User: The target is an ArsR family transcriptional regulator from Anaerolineales, possibly just one domain: MTQIQNEYTTSAVVFQLLAHPYRLQILDELRRGDACVCHLQAVLGRTQAYVSQQLRILREADVVIDEKDGLNVYYRIVNPHILQLMEVLMGQAKPSRSVPACPCPRCTEEEVCCN
The starting binder is an antibody Fv: VH: EVQLVQSGAEVKKPGASVKVSCKASGYTLHDHFSYWVRQAPGQGLEWIGEIDAHNGYTNFNEKFKSRATLTVDTSTSTAYLELSSLRSEDTAVYYCAREDGFAYWGQGTLVTVSS VL: DIQMTQSPSSLSASVGDRVTITCKASQNVGNLLAWFQQKPGKAPKGLIRSASILESGVPSRFSGSGSGTDFTLTISSLQPEDFATYYCQQFMFDPITFGQGTKVEIK

Backbone model:
């Protein structure tokens, strides 16, 4: 009973994290390549505070990690179950796309992200 | 059809509080941020803050942070702005909007602060 | 705070004219700029998000361009219903800030 309940509770949390359109869009972008908040803002058309809050939810659930690279912070998916579920639901990750006017180093070099 | 319907005009004395309601229909409030803006007579637009209806997370313009409270009641699909310690310069039309597209705004609520 | 400066503050134009309004941000805001229309006594109405994306139901005579610090709203052929005040808004940085507005009046 208790161990089975813990397995269902853990799995339900994963699905609850995915049951959010903007979190799905963030995860879809991150599975194409690491990205900064500025990149994700440009993709979502949302405020810095909104995107940062969604990333905090994902980080606290151990779905993503942040990595500091100079003055910029980049996010990466580290939960393999999330990657597998996204592939089932959304198909293979599409190639990285350019984002409008993102000045961060990785976006100017590889069209991947901004700060 | 998406609609945002705000509570009626209010007349308040300096030092009082006001609570403006914004009832949403035609969408699930839980899935969106509520965005609050005001406009003093003959003046431009001023952002007050935003709230994520999903988890109650808020972000405020520092100008209002000490006096403003944003809440959501998902059971009634209603967002609320409460502004305390009112001053005459708080006389304005207060608007709610759906942050994710900026396309849908409430009709506005005139709050008049006078002695 | 990011200061948004619109030019001109007001203009007079005739039906059929091409109207351009500019918005300059004090810092690079990427494409995270929106345009709004407001008629007297009415709520603002979103026209363009992310610098150039037309909101649903907005006539194709409206267009937006620019990125970084310099942005333009264009009305290709002004119609009677387009006489209003127009605002730009940046949402890259907190606090979200608006331009001071551009009033478009009938000539």
């Amino acid at each position: 009973m208790t161990q089975i309940q813990n397995e269902y509770t853990t799995s339900a949390v994963v699905f609850q994290l995915l049951a959010h359109p903007y979190r799905l869009q963030i995860l879809d972008e991150l599975r194409r390549g690491d990205a900064c908040v500025c990149h994700l803002q440009a993709v979502l058309g949302r405020t810095q505070a909104y995107v940062s809050q969604q990333l905090r939810i994902l980080r606290e659930a151990d779905v993503v990690i942040d990595e500091k690279d100079g003055l910029n912070v980049y996010y990466r998916i580290v939960n393999p179950h999330i990657l597998q579920l996204m592939e089932v639901l959304m198909g293979q990750a599409k190639p990285s796309r350019s984002v409008p006017a993102c000045p961060c180093p990785r976006c100017t070099e590889e069209e991947v992200c901004c700060n | 059809e998406v609609q945002l319907v705000q509570s009626g005009a209010e007349v308040k004395k300096p030092g009082a509080s006001v609570k403006v309601s914004c009832k949403a229909s035609g969408y699930t409030l839980h899935d969106h941020f509520s965005y609050w803006v005001r406009q003093a007579p003959g003046q431009g637009l001023e952002w007050i803050g935003e709230i994520d209806a999903h988890n109650g997370y808020t972000n405020f313009n520092e100008k209002f942070k000490s006096r403003a409270t944003l809440t959501v009641d998902t059971s009634t699909s209603t967002a609320y702005l409460e502004l305390s310690s009112l001053r005459s310069e708080d006389t304005a039309v207060y608007y709610c909007a759906r942050e994710d597209g900026f396309a849908y705004w409430g009709q506005g609520t005139l709050v008049t602060v006078s002695s | 705070d990011i200061q948004m400066t619109q030019s001109p503050s007001s203009l007079s134009a005739s039906v059929g004219d091409r109207v351009t309004i500019t918005c300059k941000a004090s810092q690079n805001v990427g494409n995270l700029l929106a345009w709004f229309q407001q008629k007297p006594g009415k709520a603002p109405k979103g026209l363009i998000r992310s610098a150039s994306i037309l909101e649903s139901g907005v006539p194709s005579r409206f267009s937006g361009s620019g990125s970084g610090t310099d942005f333009t709203l264009t009305i290709s052929s002004l119609q009677p219903e387009d006489f209003a005040t127009y605002y730009c808004q940046q949402f890259m940085f907190d606090p979200i800030t608006f331009g001071q507005g551009t009033k478009v009046e009938i000539k």
Where does it sit?

Reply: Its heavy chain (HC) meets the target's Arg46, Ala49, Tyr50 and Gln53. Its light chain (LC) covers helical Cys38 and Gln41, the Gly45 to Thr47 loop, and Pro100. All structures and effects on binding here are model predictions, with no assay behind them.

Numbering is sequential along each chain, and residues without HC or LC are the target's. Each variant is compared with the parent sequence, the best design so far.

User: Does LC Leu32 to Ile improve predicted recognition?

Reply: No, it worsens. The leucine in CDR-L1 rests against Gln41, while the variant has no reliable placement. Isoleucine branches closer to the backbone, which may fit poorly here.

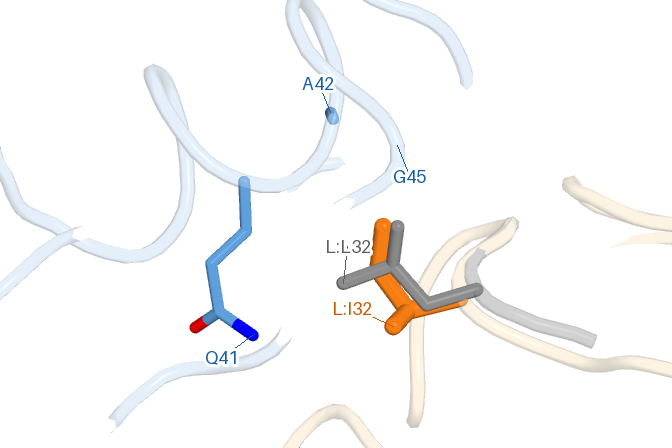
LC Leu32 to Ile near Gln41, Ala42 and Gly45, with the old side chain gray, the new one orange and target residues blue. Each close-up shows one of several predicted models, with close polar atoms joined by dashes; the description keeps to bonds found in a majority of the models.

User: Should HC Asp100 to Val bind worse than the parent sequence?

Reply: Yes, it is predicted to. The CDR-H3 aspartate only grazes Tyr22 and Arg46, yet the valine variant cannot be placed with confidence. Negative charge near the arginine may matter.

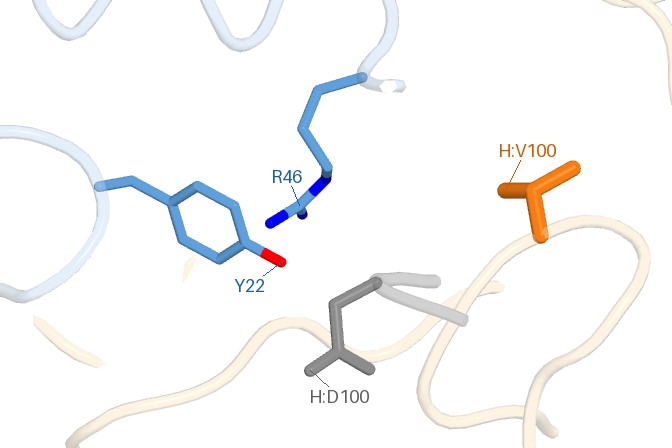
HC Asp100 to Val, laid onto the earlier pose, near Tyr22 and Arg46.

User: Is HC Asn55 to Asp better, worse or a tie?

Reply: Better, by prediction, so it is carried forward. The CDR-H2 asparagine hardly reaches Gln53, whereas aspartate forms a salt bridge with Arg23 and a hydrogen bond to Gln54. Adding charge at nearly the same size probably suits this polar patch. The binder shifts, gaining an HC Asp52 hydrogen bond to His20 but losing the HC Glu99 salt bridge to Arg46.

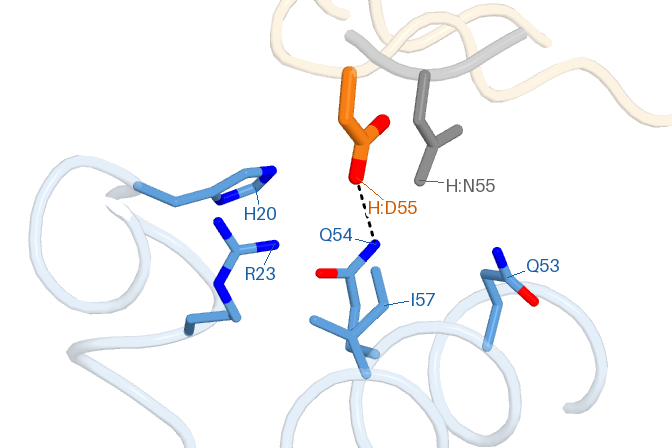
HC Asn55 to Asp near His20, Arg23 and Gln54.

User: Does HC Asn59 to Leu reduce predicted affinity?

Reply: Yes, it reduces it. The CDR-H2 asparagine skims Ala49, and leucine presses against Ala49 and Tyr50. However, hydrogen bonds from HC Glu50 to Thr47 and HC Tyr57 to the Tyr50 backbone disappear, perhaps outweighing the added contact.

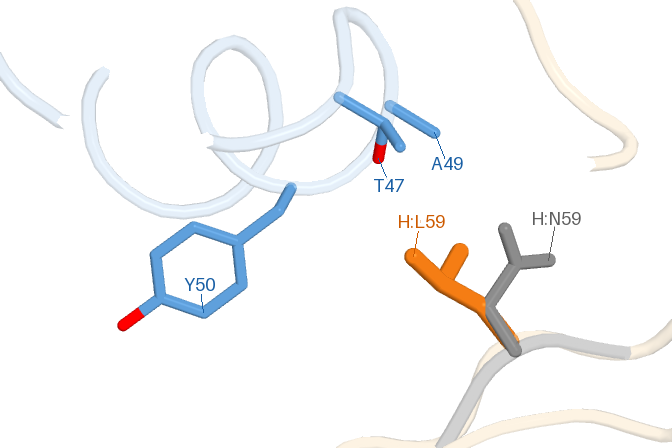
HC Asn59 to Leu near Thr47, Ala49 and Tyr50.

User: Does HC Glu99 to Asp improve recognition?

Reply: No, predicted recognition is about the same, and glutamate stays. Both acids only brush Tyr22 and Arg46 in this pose, which may be why shortening the side chain matters little.

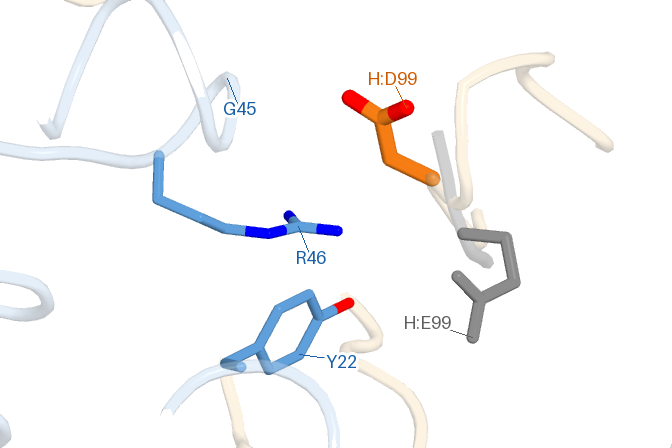
HC Glu99 to Asp near Tyr22 and Arg46.

User: Should LC Leu32 to Ser bind worse?

Reply: No, it is expected to bind better and becomes the parent sequence. Leucine lies against Cys38, Gln41 and Ala42, which serine only skims. Elsewhere, HC Glu50 gains a salt bridge with Arg46 and HC His30 meets Pro21. A smaller residue may let the rest of the interface settle.

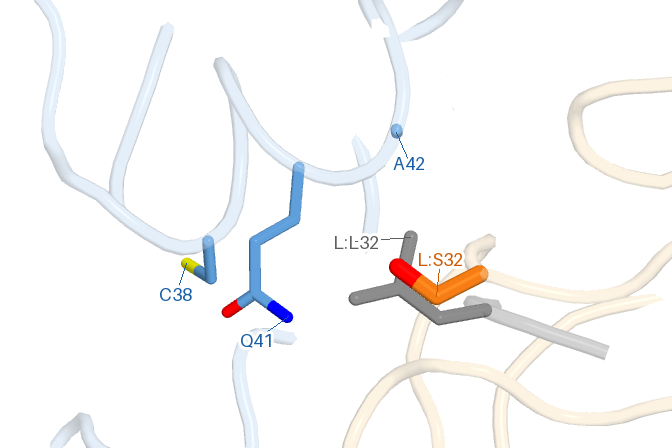
LC Leu32 to Ser near Cys38, Gln41 and Ala42.

User: How would you tag LC Met92 to Phe: better, worse or tie?

Reply: Worse, by a large predicted margin. In CDR-L3, phenylalanine keeps the Cys38 contact and backbone hydrogen bond to Gln41, trades Pro105 for closer contact with Gln41, and adds a backbone hydrogen bond with Gln48. But HC Glu50 loses its bonds to Arg46 and Thr47, so the ring may fit at this heavy chain's expense.

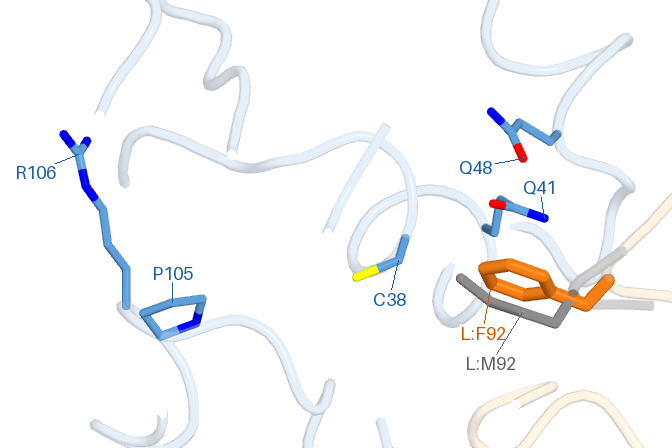
LC Met92 to Phe near Cys38, Gln41, Gln48 and Pro105.

User: Do LC Gly30 to Asn, LC Ile53 to Arg, LC Phe93 to Thr and LC Asp94 to Tyr together reduce affinity?

Reply: Yes, predicted affinity falls sharply. In the parent sequence, LC Gly30 and LC Ile53 skim the loop around Pro100 and Pro103, LC Phe93 rests on Pro105, and LC Asp94 meets Thr47. The variant has no dependable pose, and no single replacement can be blamed.

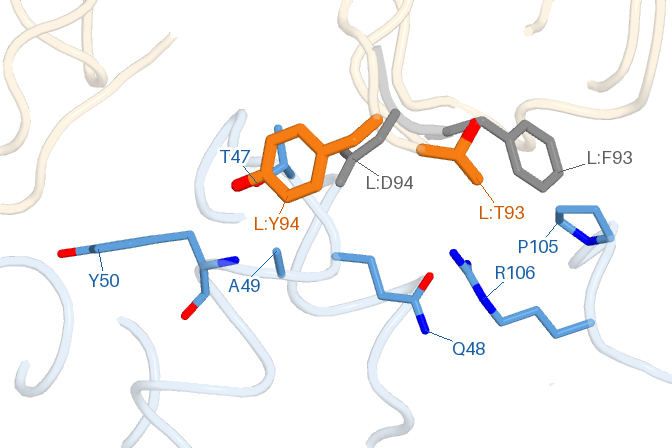
LC Asp94 to Tyr and LC Phe93 to Thr, laid onto the earlier pose, near Thr47, Ala49 and Pro105.

User: Does combining HC Tyr57 to Trp, LC Gly30 to Ala, LC Ser32 to Leu and LC Phe91 to Ser improve recognition?

Reply: No, modelled recognition is much worse. Tryptophan still covers Ala49, Tyr50 and Gln53 but lacks tyrosine's hydrogen bond to the Tyr50 backbone. Alanine remains peripheral, leucine undoes an earlier gain, and LC Ser91 loses the ring's packing and the backbone bond to Gln41. Any of these could contribute.

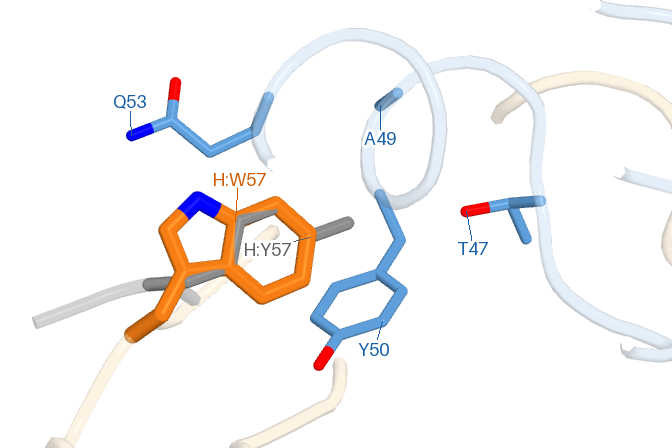
HC Tyr57 to Trp near Ala49, Tyr50 and Gln53.

User: Should LC Asn28 to Tyr bind worse?

Reply: Yes, far worse in the prediction. The CDR-L1 asparagine lies against Pro105, while tyrosine contacts Cys104 and hydrogen-bonds to the Pro103 backbone. LC Met92 and LC Phe93 also lose Pro105, suggesting that the bulky ring displaces this stretch of the target.

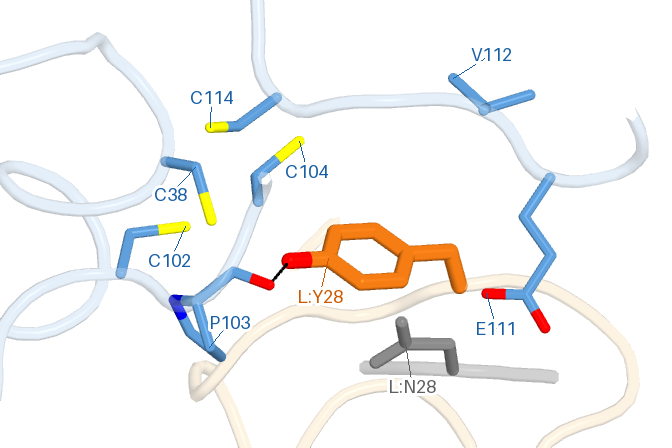
LC Asn28 to Tyr near Cys102, Pro103 and Cys104.

User: Better, worse or tie for LC Phe91 to Leu?

Reply: Worse, as computed. Phenylalanine covers Ala42, Gly45 and Arg46, with a backbone hydrogen bond to Gln41. Leucine makes only glancing contact, the binder shifts, and HC Glu50 loses Arg46 and Thr47. The broad ring probably helps seat this loop.

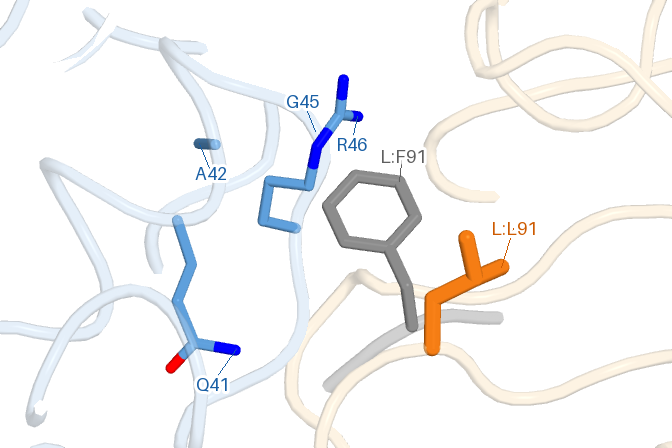
LC Phe91 to Leu near Gln41, Ala42, Gly45 and Arg46.

User: Does LC Met92 to Ile reduce affinity?

Reply: Yes, the predicted drop is large. Methionine reaches Cys38 and Pro105, but the isoleucine variant finds no convincing pose. Branching beside the backbone that bonds to Gln41 may be the difficulty.

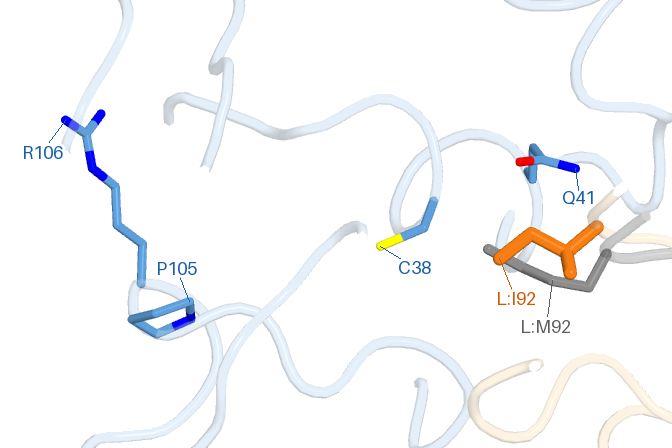
LC Met92 to Ile near Cys38, Gln41 and Pro105.

User: Do HC Tyr35 to Ser, HC Asn59 to Phe, LC Phe91 to His and LC Asp94 to Tyr together improve recognition?

Reply: No, it is predicted to worsen greatly. Serine gives up a faint Arg46 contact, phenylalanine reaches Tyr50, and the new tyrosine hydrogen-bonds to Arg46 and Thr47. Histidine keeps the Gln41 backbone bond but loses the packing around Gly45. The binder shifts and HC Asp55 loses Arg23, with no single cause isolated.

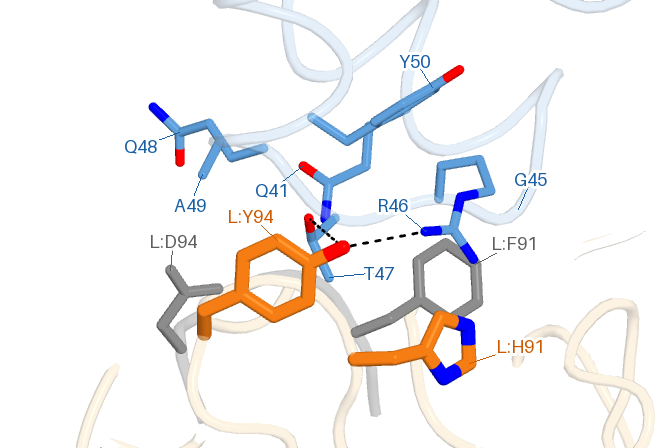
LC Phe91 to His and LC Asp94 to Tyr near Gln41, Gly45, Arg46 and Thr47.

User: Should LC Asn28 to Pro bind worse?

Reply: No, it is expected to bind about the same, so asparagine stays. Compact proline keeps the Pro105 contact, which may be what this position needs. HC Glu50 loses its Arg46 salt bridge here too, so that loss alone probably cannot explain the earlier declines.

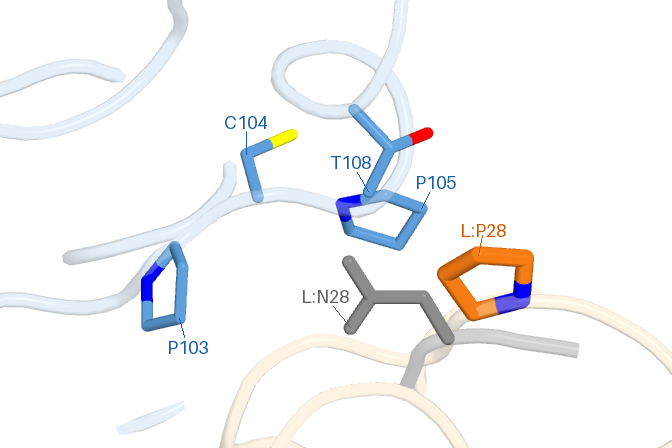
LC Asn28 to Pro near Pro103, Cys104 and Pro105.

User: How would you tag HC Tyr35 to Val, HC Asp52 to Tyr, HC His54 to Tyr and LC Met92 to Phe together?

Reply: Better, by prediction, and all four are carried forward. HC Val35 has no steady target contact. HC Tyr52 exchanges aspartate's hydrogen bonds to His20 and Tyr50 for packing against Tyr22 and Tyr50. HC Tyr54 keeps His20, adds Pro21 and hydrogen-bonds to the Ala19 backbone. LC Phe92 again bonds with Gln41 and Gln48.

As the binder shifts, HC Asp55 leaves Arg23 and hydrogen-bonds to Tyr50, while HC Glu99 closes on Arg46. LC Phe92 alone is strongly unfavorable, so its effect may depend on the other replacements, and the gain belongs to the set.

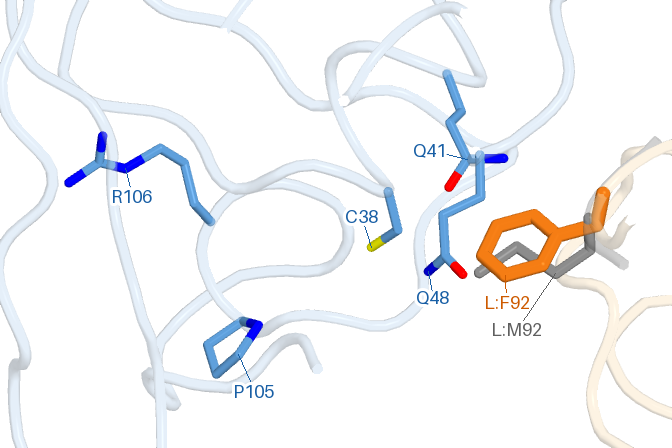
LC Met92 to Phe near Cys38, Gln41 and Gln48.

User: Does HC Tyr52 to Phe reduce affinity?

Reply: Yes, modelled affinity drops steeply. The ring moves from Tyr22 and Tyr50 to Gln53 and Ile57, and HC Phe33 loses Tyr22 and Arg46. The hydroxyl seems to help fix the pose, though the contacts do not show how.

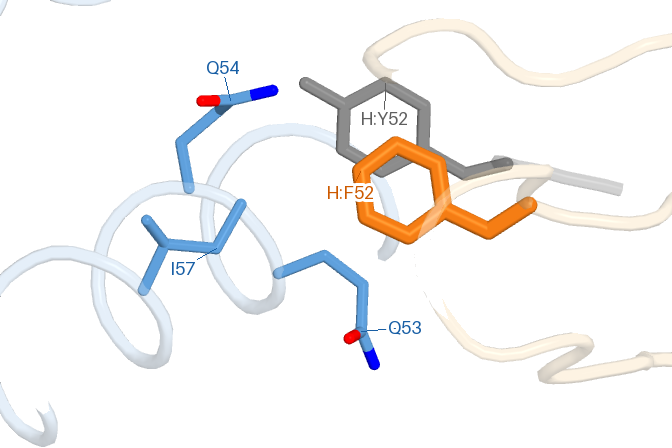
HC Tyr52 to Phe, with the old binder laid onto the new pose, near Gln53, Gln54 and Ile57.

User: Does HC Asp55 to Met improve recognition?

Reply: No, predicted recognition is far worse. Aspartate hydrogen-bonds to His20 and Tyr50, and with methionine no trustworthy pose emerges. A long, uncharged side chain probably cannot replace those polar links.

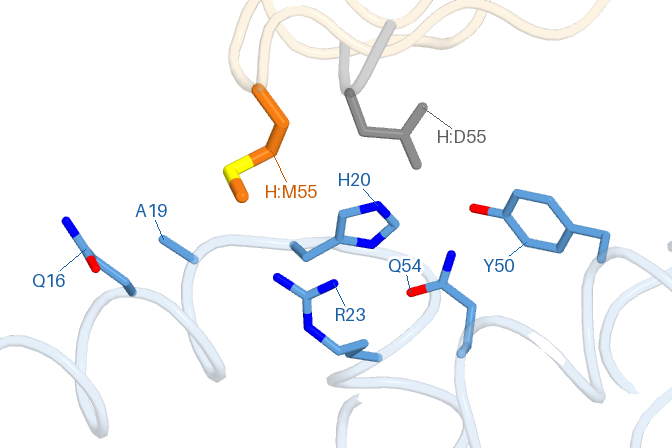
HC Asp55 to Met near His20, Arg23 and Tyr50.

User: Which design comes out best overall?

Reply: The one with HC Val35, HC Tyr52, HC Tyr54, HC Asp55, LC Ser32 and LC Phe92. It has a confidently modelled interface and is predicted to bind far better than the start: VH: EVQLVQSGAEVKKPGASVKVSCKASGYTLHDHFSVWVRQAPGQGLEWIGEIYAYDGYTNFNEKFKSRATLTVDTSTSTAYLELSSLRSEDTAVYYCAREDGFAYWGQGTLVTVSS VL: DIQMTQSPSSLSASVGDRVTITCKASQNVGNSLAWFQQKPGKAPKGLIRSASILESGVPSRFSGSGSGTDFTLTISSLQPEDFATYYCQQFFFDPITFGQGTKVEIK

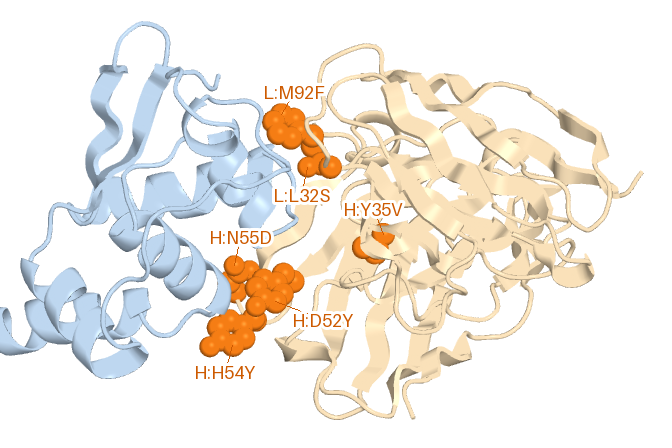
The final complex, with the target pale blue, the binder pale orange and side chains that differ from the start as orange spheres.

User: What does this target want from a binder?

Reply: The predictions favor aromatic residues around Tyr50 and the stretch from Ala19 to Tyr22, supplied by HC Phe33, HC Tyr52, HC Tyr54 and HC Tyr57. They also favor well-placed acids: HC Asp55 by His20 and Tyr50, HC Glu50 and HC Glu99 bridging to Arg46, and LC Asp94 by Thr47. LC Phe91 covers Gly45, a small serine suits LC position 32, and LC Phe92 engages Cys38, Gln41 and Gln48, though it is favored only alongside its accompanying heavy-chain replacements.

They disfavor isoleucine at LC positions 32 and 92, a bulky ring at LC 28, leucine at LC 91 or HC 59, losing the HC Tyr52 hydroxyl, and hydrophobic replacements for HC Asp55 or HC Asp100. Extra local contact often fares poorly when it disturbs the rest of the interface.